User: The target is a DUF3830 family protein from Actinomycetes. What site does this 81-residue minibinder face?

Target: MSEADGWWFQRTWNDFRRGTARARLSWDGGSAGVLLYDEGVPRTAAAVRAALPLRTQVVNTAWSGEMLMATETFGLAAGAAENAVRLVRPGDLTWDGKYGEICVVYGDAECRLPSGPNTVTVFGQVTDNLEGLAAFGRRRRFHGAGALRLAAEEGA

Starting binder: MSEYDKLMLRIFKILAEIMPKDSLYIKLKKYSRFVGSSVVDILLDIIESGDISSYSEEEKEELYDEAYNLFKRASKLAENQ

In silico complex, binder last:
Amino acid sequence: MSEADGWWFQRTWNDFRRGTARARLSWDGGSAGVLLYDEGVPRTAAAVRAALPLRTQVVNTAWSGEMLMATETFGLAAGAAENAVRLVRPGDLTWDGKYGEICVVYGDAECRLPSGPNTVTVFGQVTDNLEGLAAFGRRRRFHGAGALRLAAEEGA
Amino acid sequence: MSEYDKLMLRIFKILAEIMPKDSLYIKLKKYSRFVGSSVVDILLDIIESGDISSYSEEEKEELYDEAYNLFKRASKLAENQ
Repeated sequence: MSEADGWWFQRTWNDFRRGTARARLSWDGGSAGVLLYDEGVPRTAAAVRAALPLRTQVVNTAWSGEMLMATETFGLAAGAAENAVRLVRPGDLTWDGKYGEICVVYGDAECRLPSGPNTVTVFGQVTDNLEGLAAFGRRRRFHGAGALRLAAEEGA
Repeated sequence: MSEYDKLMLRIFKILAEIMPKDSLYIKLKKYSRFVGSSVVDILLDIIESGDISSYSEEEKEELYDEAYNLFKRASKLAENQ
């Protein structure tokens, strides 16, 4: 069974425990709700939550398809990789501890490095307004970096 | 110069015609650890000499896809070594 098939079973057919922690991802002209996987990736989710609010510039990856990467290198204390996958879905928020990299997937994407396929921790997912996120993301292709903010959801 | 390095030069020549310089400098910073130091200097020159006024948005989309496919080739080449 390939890694893609394993991902399918984990993401579609398995009861992957996600959690209840909420955040909000915002950009100029929009925002979206985010579910953080505080049960599914407890160390990574805790490290992300401890760093909130996160404010960073993002650019399009170009190499991984419809994915934004933060320009900043983060030092999240997440430990060994949790929920490490190669295939991602629109709306996924990802952490790559090998490089201190946070990414946001806004469409069709595949994690790759110059050295080959890559795996990342998916630590959360956008829960609404994916169309708005995708529009923001497509503007990064030819119009440069843009700001993203991830913050704890008020009243959560 | 390796075949991988030659592909990276081709990719950046395309991207320099369609993407803002700031975005390309950020990408080079993130990926410089995968190319030799002399190639980094050439890539910096390519980025600096770029002119993004040559193409329509539709043409830029096509060139973006070409660069993405070249990167996939480069990544597969490195994977097999």

Expert: Mostly loops, around the target's W63 and P114, plus a helical patch at R141 and F142. All structures and outcomes here are predicted by a model, not measured.

User: What does the binder swap K72->I do? That helix 4 lysine has no steady target contact.

Expert: The predicted effect is positive, making this mutant the running best. I72 grazes the target's R112, and binder F71 now rests against that arginine too. Removing a positive charge nearby may help.

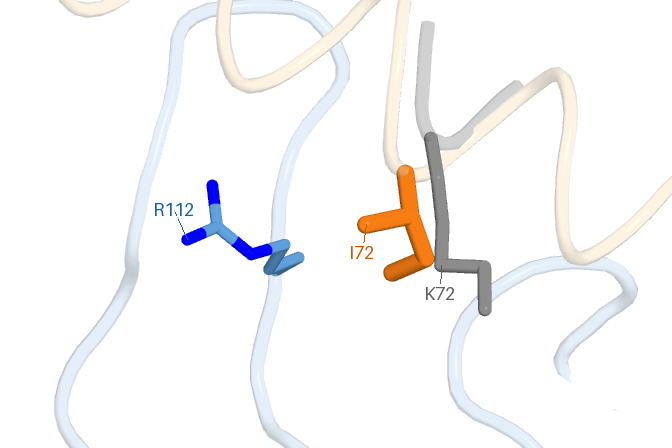
K72->I near target R112, with the old side chain gray, the new orange and target residues blue. Only one of the repeated predictions is pictured each time, with dashes for its possible hydrogen bonds; the text counts only contacts that most of the models share.

User: And K30->P, in helix 2? The lysine lies against target M69 and pairs with E101.

Expert: It is predicted to be severely damaging and is discarded. No reliable pose emerges, probably because proline disrupts the helix.

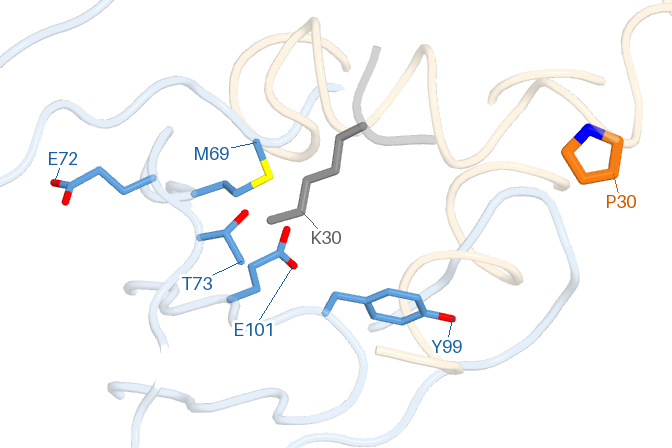
K30->P overlaid on the earlier pose, near target M69 and E101.

User: What about E61->V with Y68->F? E61 forms a salt bridge with target R141 and touches F142; Y68 contacts target W63, S64 and G65.

Expert: This mutant underperforms in silico and is dropped. F68 keeps the same neighbors, while V61 retains only F142, so the missing salt bridge is the likelier cause.

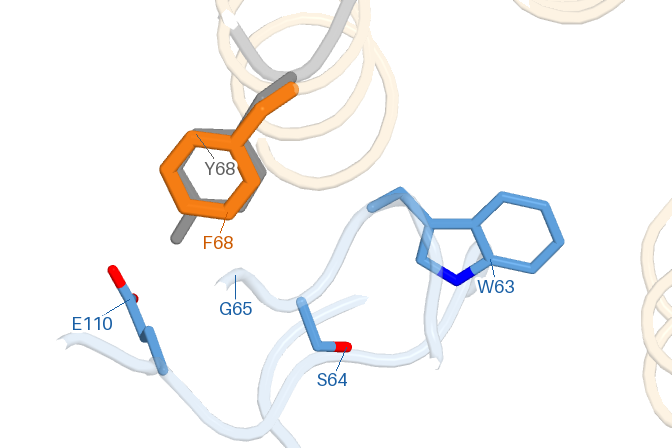
Y68->F beside target W63, S64 and G65.

User: I26->S with Y64->L? I26 sits against target V59 and T71. Y64 contacts target A62, R141 and F142, hydrogen-bonding to the A62 backbone.

Expert: The pair is predicted to destabilize the complex greatly and is rejected. The binder has no dependable placement. Both swaps shrink interface side chains, so either could be responsible.

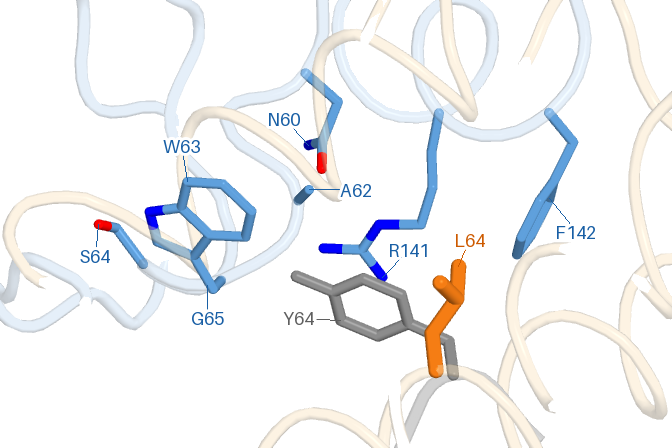
Y64->L overlaid on the earlier pose, near target A62, R141 and F142.

User: S23->T, K27->T and Y31->V? S23 skims target V59 and its surroundings. K27 contacts target T61 through W63 and M69, hydrogen-bonding to T61's backbone. Y31 touches target W63, L113 and P114 and hydrogen-bonds to E101.

Expert: The predicted effect is strongly positive, giving a new running best. T23 settles against target V59, T27 against W63 and V31 against P114. Several contacts vanish, so compact side chains may simply seat helix 2 better, though no single swap can be credited.

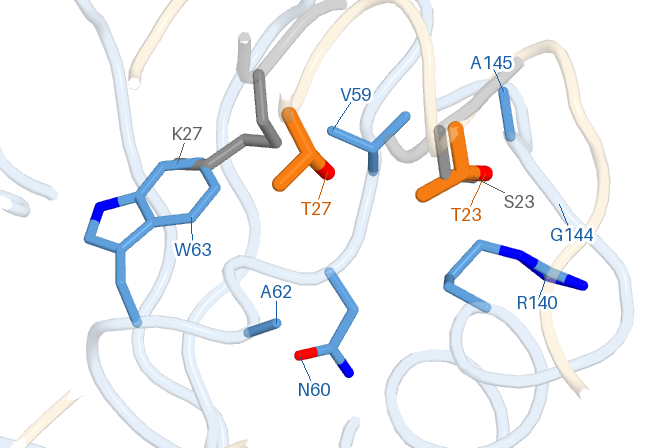
K27->T and S23->T near target V59, A62 and W63.

User: K60->Y, where the lysine rests on target F142?

Expert: It underperforms in silico, so lysine stays. Y60 also touches F142, and the contacts leave the decline unexplained.

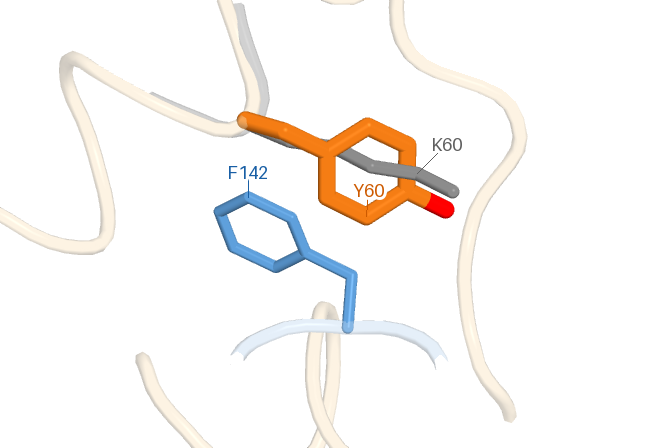
K60->Y beside target F142.

User: S75->G with E79->Q? S75 touches target P114 and hydrogen-bonds to R112 and the L113 and G116 backbones. E79 pairs with target R112 and touches P117.

Expert: Together they are predicted to be advantageous and join the running best. G75 only brushes that loop, while Q79 keeps P117 and hydrogen-bonds to the target's S115 backbone. Binder F34 gains target L113, perhaps because the loop nestles closer.

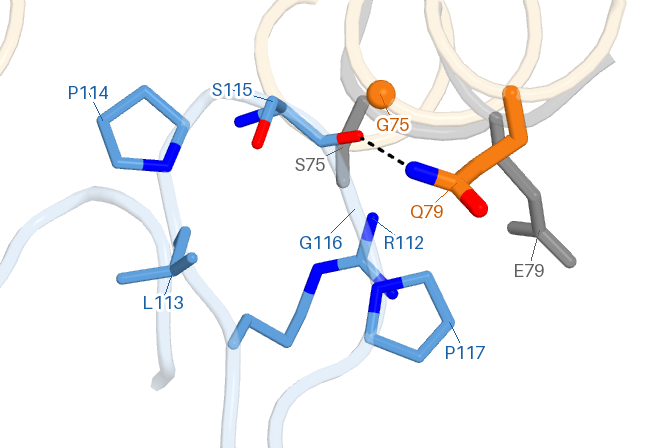
S75->G and E79->Q along target R112 through P117.

User: V at position 18 and two more: I18->V, M19->Q and K30->V? I18 touches target F142, M19 touches R141, and K30 contacts W63 and P114 while pairing with E101.

Expert: This mutant outperforms in silico and becomes the running best. V18 keeps F142, Q19 hydrogen-bonds to target N60 and the R141 backbone, and V30 meets W63, M69 and P114. Binder D22 and K29 also gain contacts. The new hydrogen bonds and nonpolar packing plausibly outweigh the lost salt bridge.

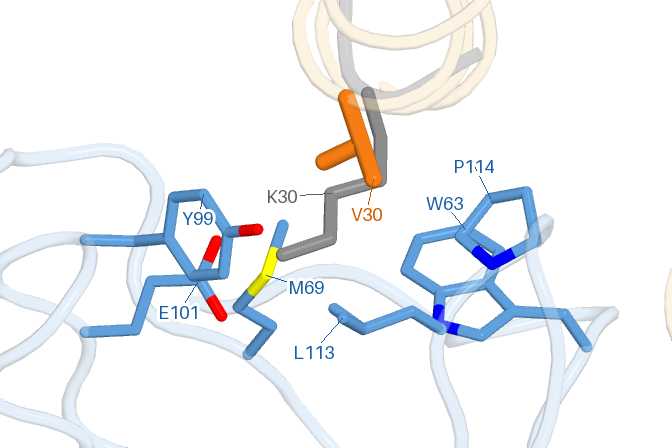
K30->V among target W63, M69 and P114.

User: P20->L with Q79->T? P20 lies against target F142, H143 and G144; Q79 holds target S115 and P117.

Expert: The predicted effect is strongly negative, so neither is kept. The pose becomes uncertain. Proline may shape the binder's loop, and threonine may be too short to reach S115.

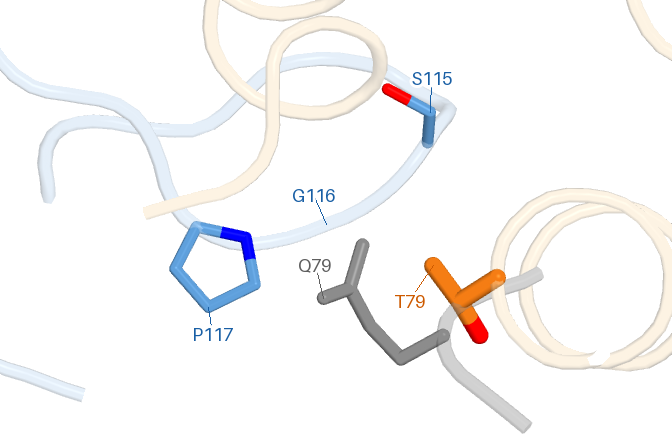
Q79->T overlaid on the earlier pose, near target S115 and P117.

User: Y4->S, D22->S and R73->K? Y4 touches target P114 and D22 touches G144 and A145, with backbone hydrogen bonds to P114 and A145. R73 has no lasting contact.

Expert: They are predicted to destabilize the complex and are dropped. None of the new residues holds the target steadily, and binder Q19 loses its bond to target N60. The serines probably lack the necessary reach.

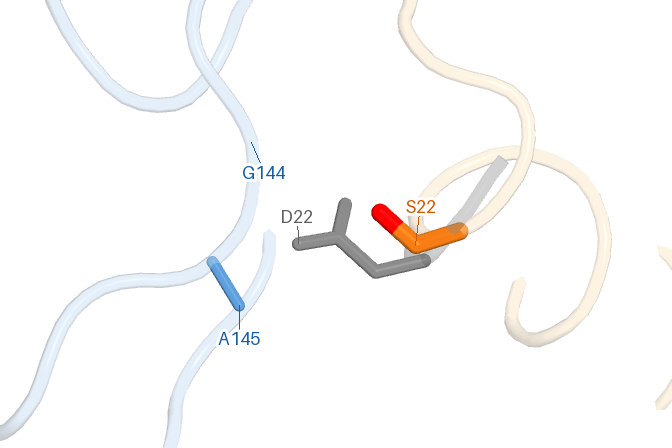
D22->S near target G144 and A145.

User: Q19->R alone, replacing the glutamine bonded to target N60 and R141?

Expert: It is predicted to be highly damaging, so glutamine remains. No convincing pose forms. Methionine was accommodated here, which suggests that arginine's bulk or its charge near R141 matters beyond the lost bonds.

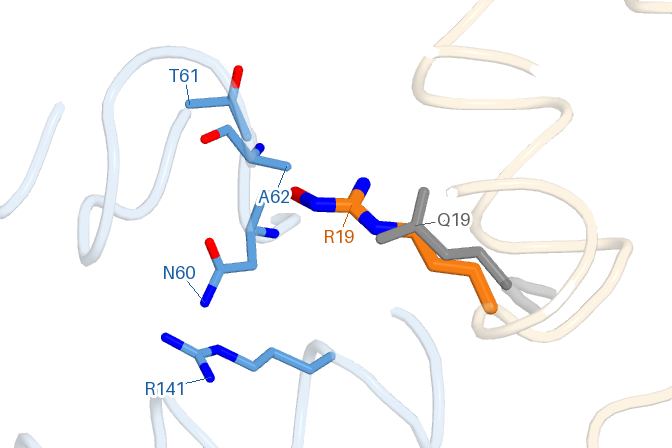
Q19->R near target N60 and R141.

User: Y4->M, Y64->L and G75->H? Y4 holds target P114. Y64 now hydrogen-bonds to target N60 and contacts A62, R141 and F142. G75 skims target P114 through G116.

Expert: This mutant underperforms badly in silico and is rejected. M4 shifts to target S115, L64 loses N60 and A62, and H75 meets G116 and P117. Binder Q79 loses its contacts, possibly displaced by the histidine, and Q19 loses target N60.

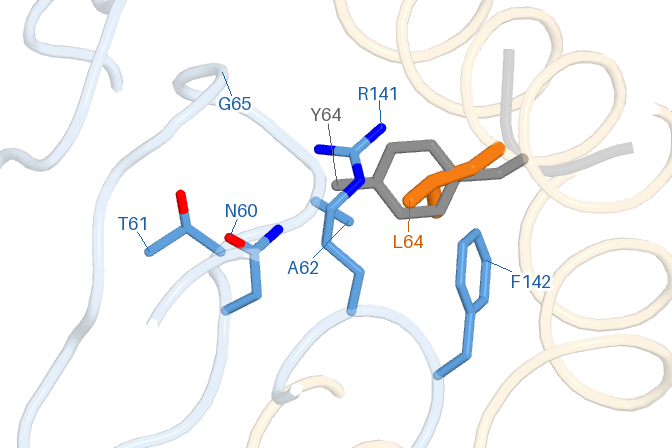
Y64->L near target N60, A62, R141 and F142.

User: R33->Q, E61->T and G75->I? R33 touches target Y99 and pairs with E101, E61 pairs with R141 beside F142, and G75 skims the P114 loop.

Expert: The predicted effect is negative, leaving the running best unchanged. Q33 and T61 merely graze target Y99 and F142, respectively. I75 contacts target R112, P114 and G116, but that apparently cannot offset the lost salt bridges.

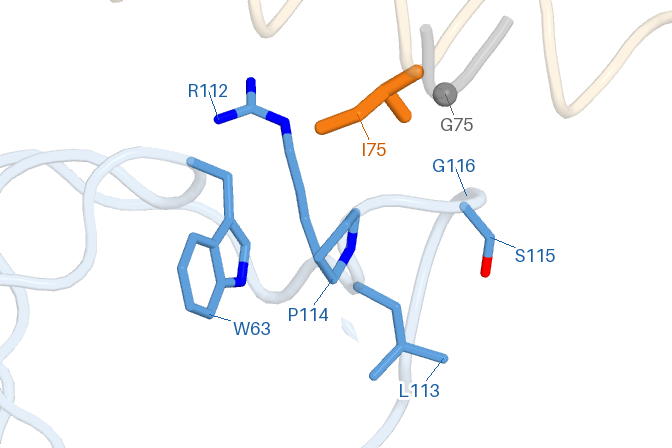
G75->I beside target R112, P114 and G116.

User: Q19->T, P20->L and R33->M? Q19 bonds to target N60 and R141, P20 rests on F142 through G144, and R33 engages Y99 and E101.

Expert: The set is predicted to be very damaging and is discarded. With no trustworthy pose, either the altered loop or the missing charge could be to blame.

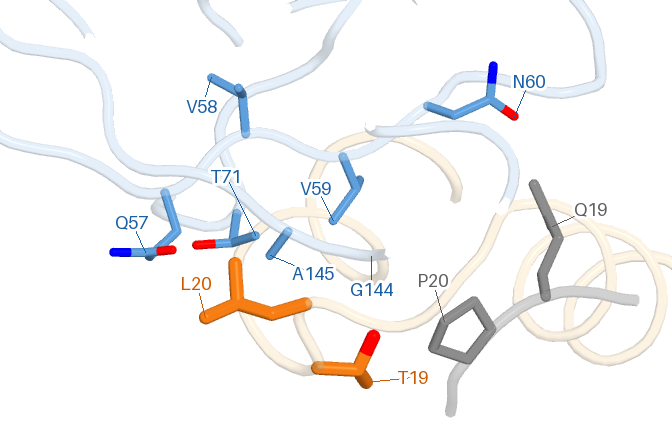
P20->L and Q19->T overlaid on the earlier pose, near target V59, N60 and G144.

User: R33->L by itself, at that contact with target Y99 and E101?

Expert: It is predicted to destabilize the complex sharply, so arginine stays. No pose is credible. Leucine cannot pair with E101, and the milder decline in the glutamine mutant hints that polarity also helps here.

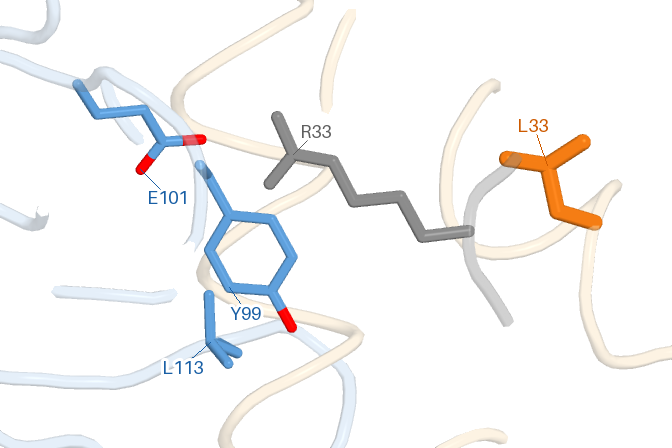
R33->L overlaid on the earlier pose, near target Y99 and E101.

User: E57->L, Y64->H and F71->E? E57 brushes target F142, Y64 spans N60, A62, R141 and F142, and F71 covers A62, W63 and P114.

Expert: The predicted effect is heavily negative, and none is retained. L57 touches target F142; H64 keeps F142 and bonds to the A62 backbone. E71 keeps W63 and pairs with R112 but loses A62 and P114. Losing large aromatic surfaces probably costs more than the salt bridge returns.

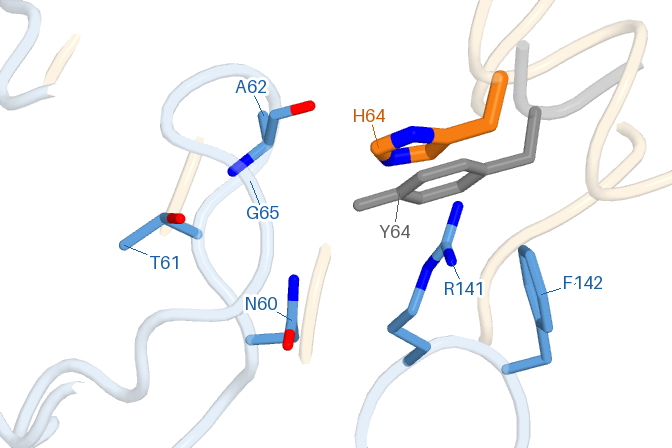
Y64->H near target N60, A62, R141 and F142.

User: Y64->F with I72->W? Y64 has those same contacts, including its bond to target N60, and I72 rests on target R112.

Expert: The pair is predicted to be tolerated, with no clear gain, so the running best stands. F64 keeps the packing without the hydrogen bond, and W72 adds target E110. The ring at 64 seems more important than its hydroxyl.

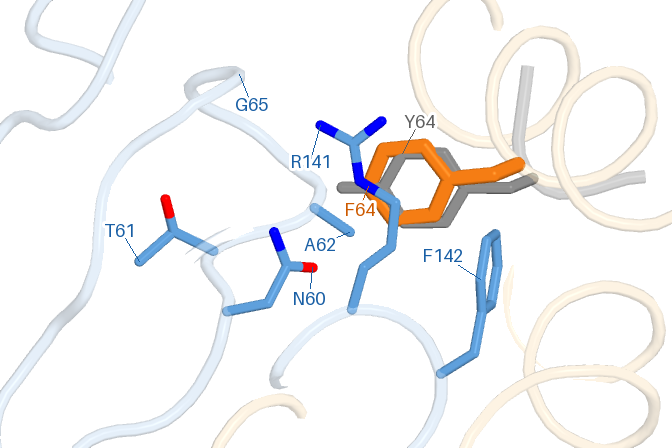
Y64->F among target N60, A62, R141 and F142.

User: Which design is best overall?

Expert: The one carrying I18->V, M19->Q, S23->T, K27->T, K30->V, Y31->V, K72->I, S75->G and E79->Q. It far outperforms the start in silico, with a confidently predicted interface.

Final binder: MSEYDKLMLRIFKILAEVQPKDTLYITLKVVSRFVGSSVVDILLDIIESGDISSYSEEEKEELYDEAYNLFIRAGKLAQNQ

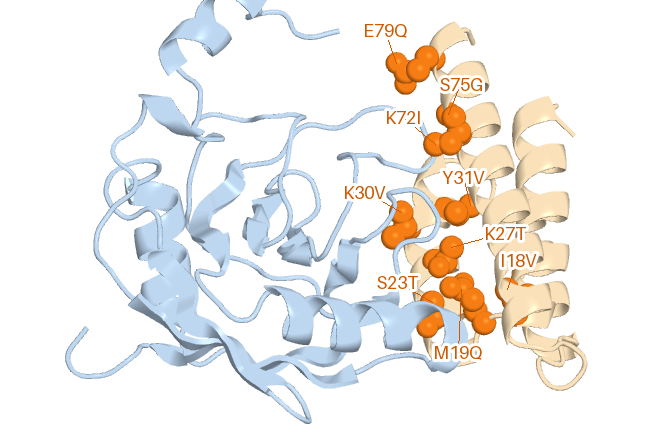
The final complex, target pale blue and binder pale orange, with changed side chains as orange spheres.

User: What does this target want from a binder?

Expert: The predictions favor compact side chains at binder 23, 27, 30 and 31, against target V59, W63 and P114, with I26 alongside. They favor aromatics at binder 64 and 71 around target A62, and a nonpolar residue at 72 by target R112. Preferred polar links join binder R33 to target E101, binder E61 to target R141, binder Q19 to target N60 and binder Q79 to target S115. Binder Y4, P20, D22 and a tiny residue at 75 also look worth keeping, though much of this rests on grouped swaps. Single swaps argue most directly against proline at 30, arginine at 19, leucine at 33 and, less strongly, tyrosine at 60.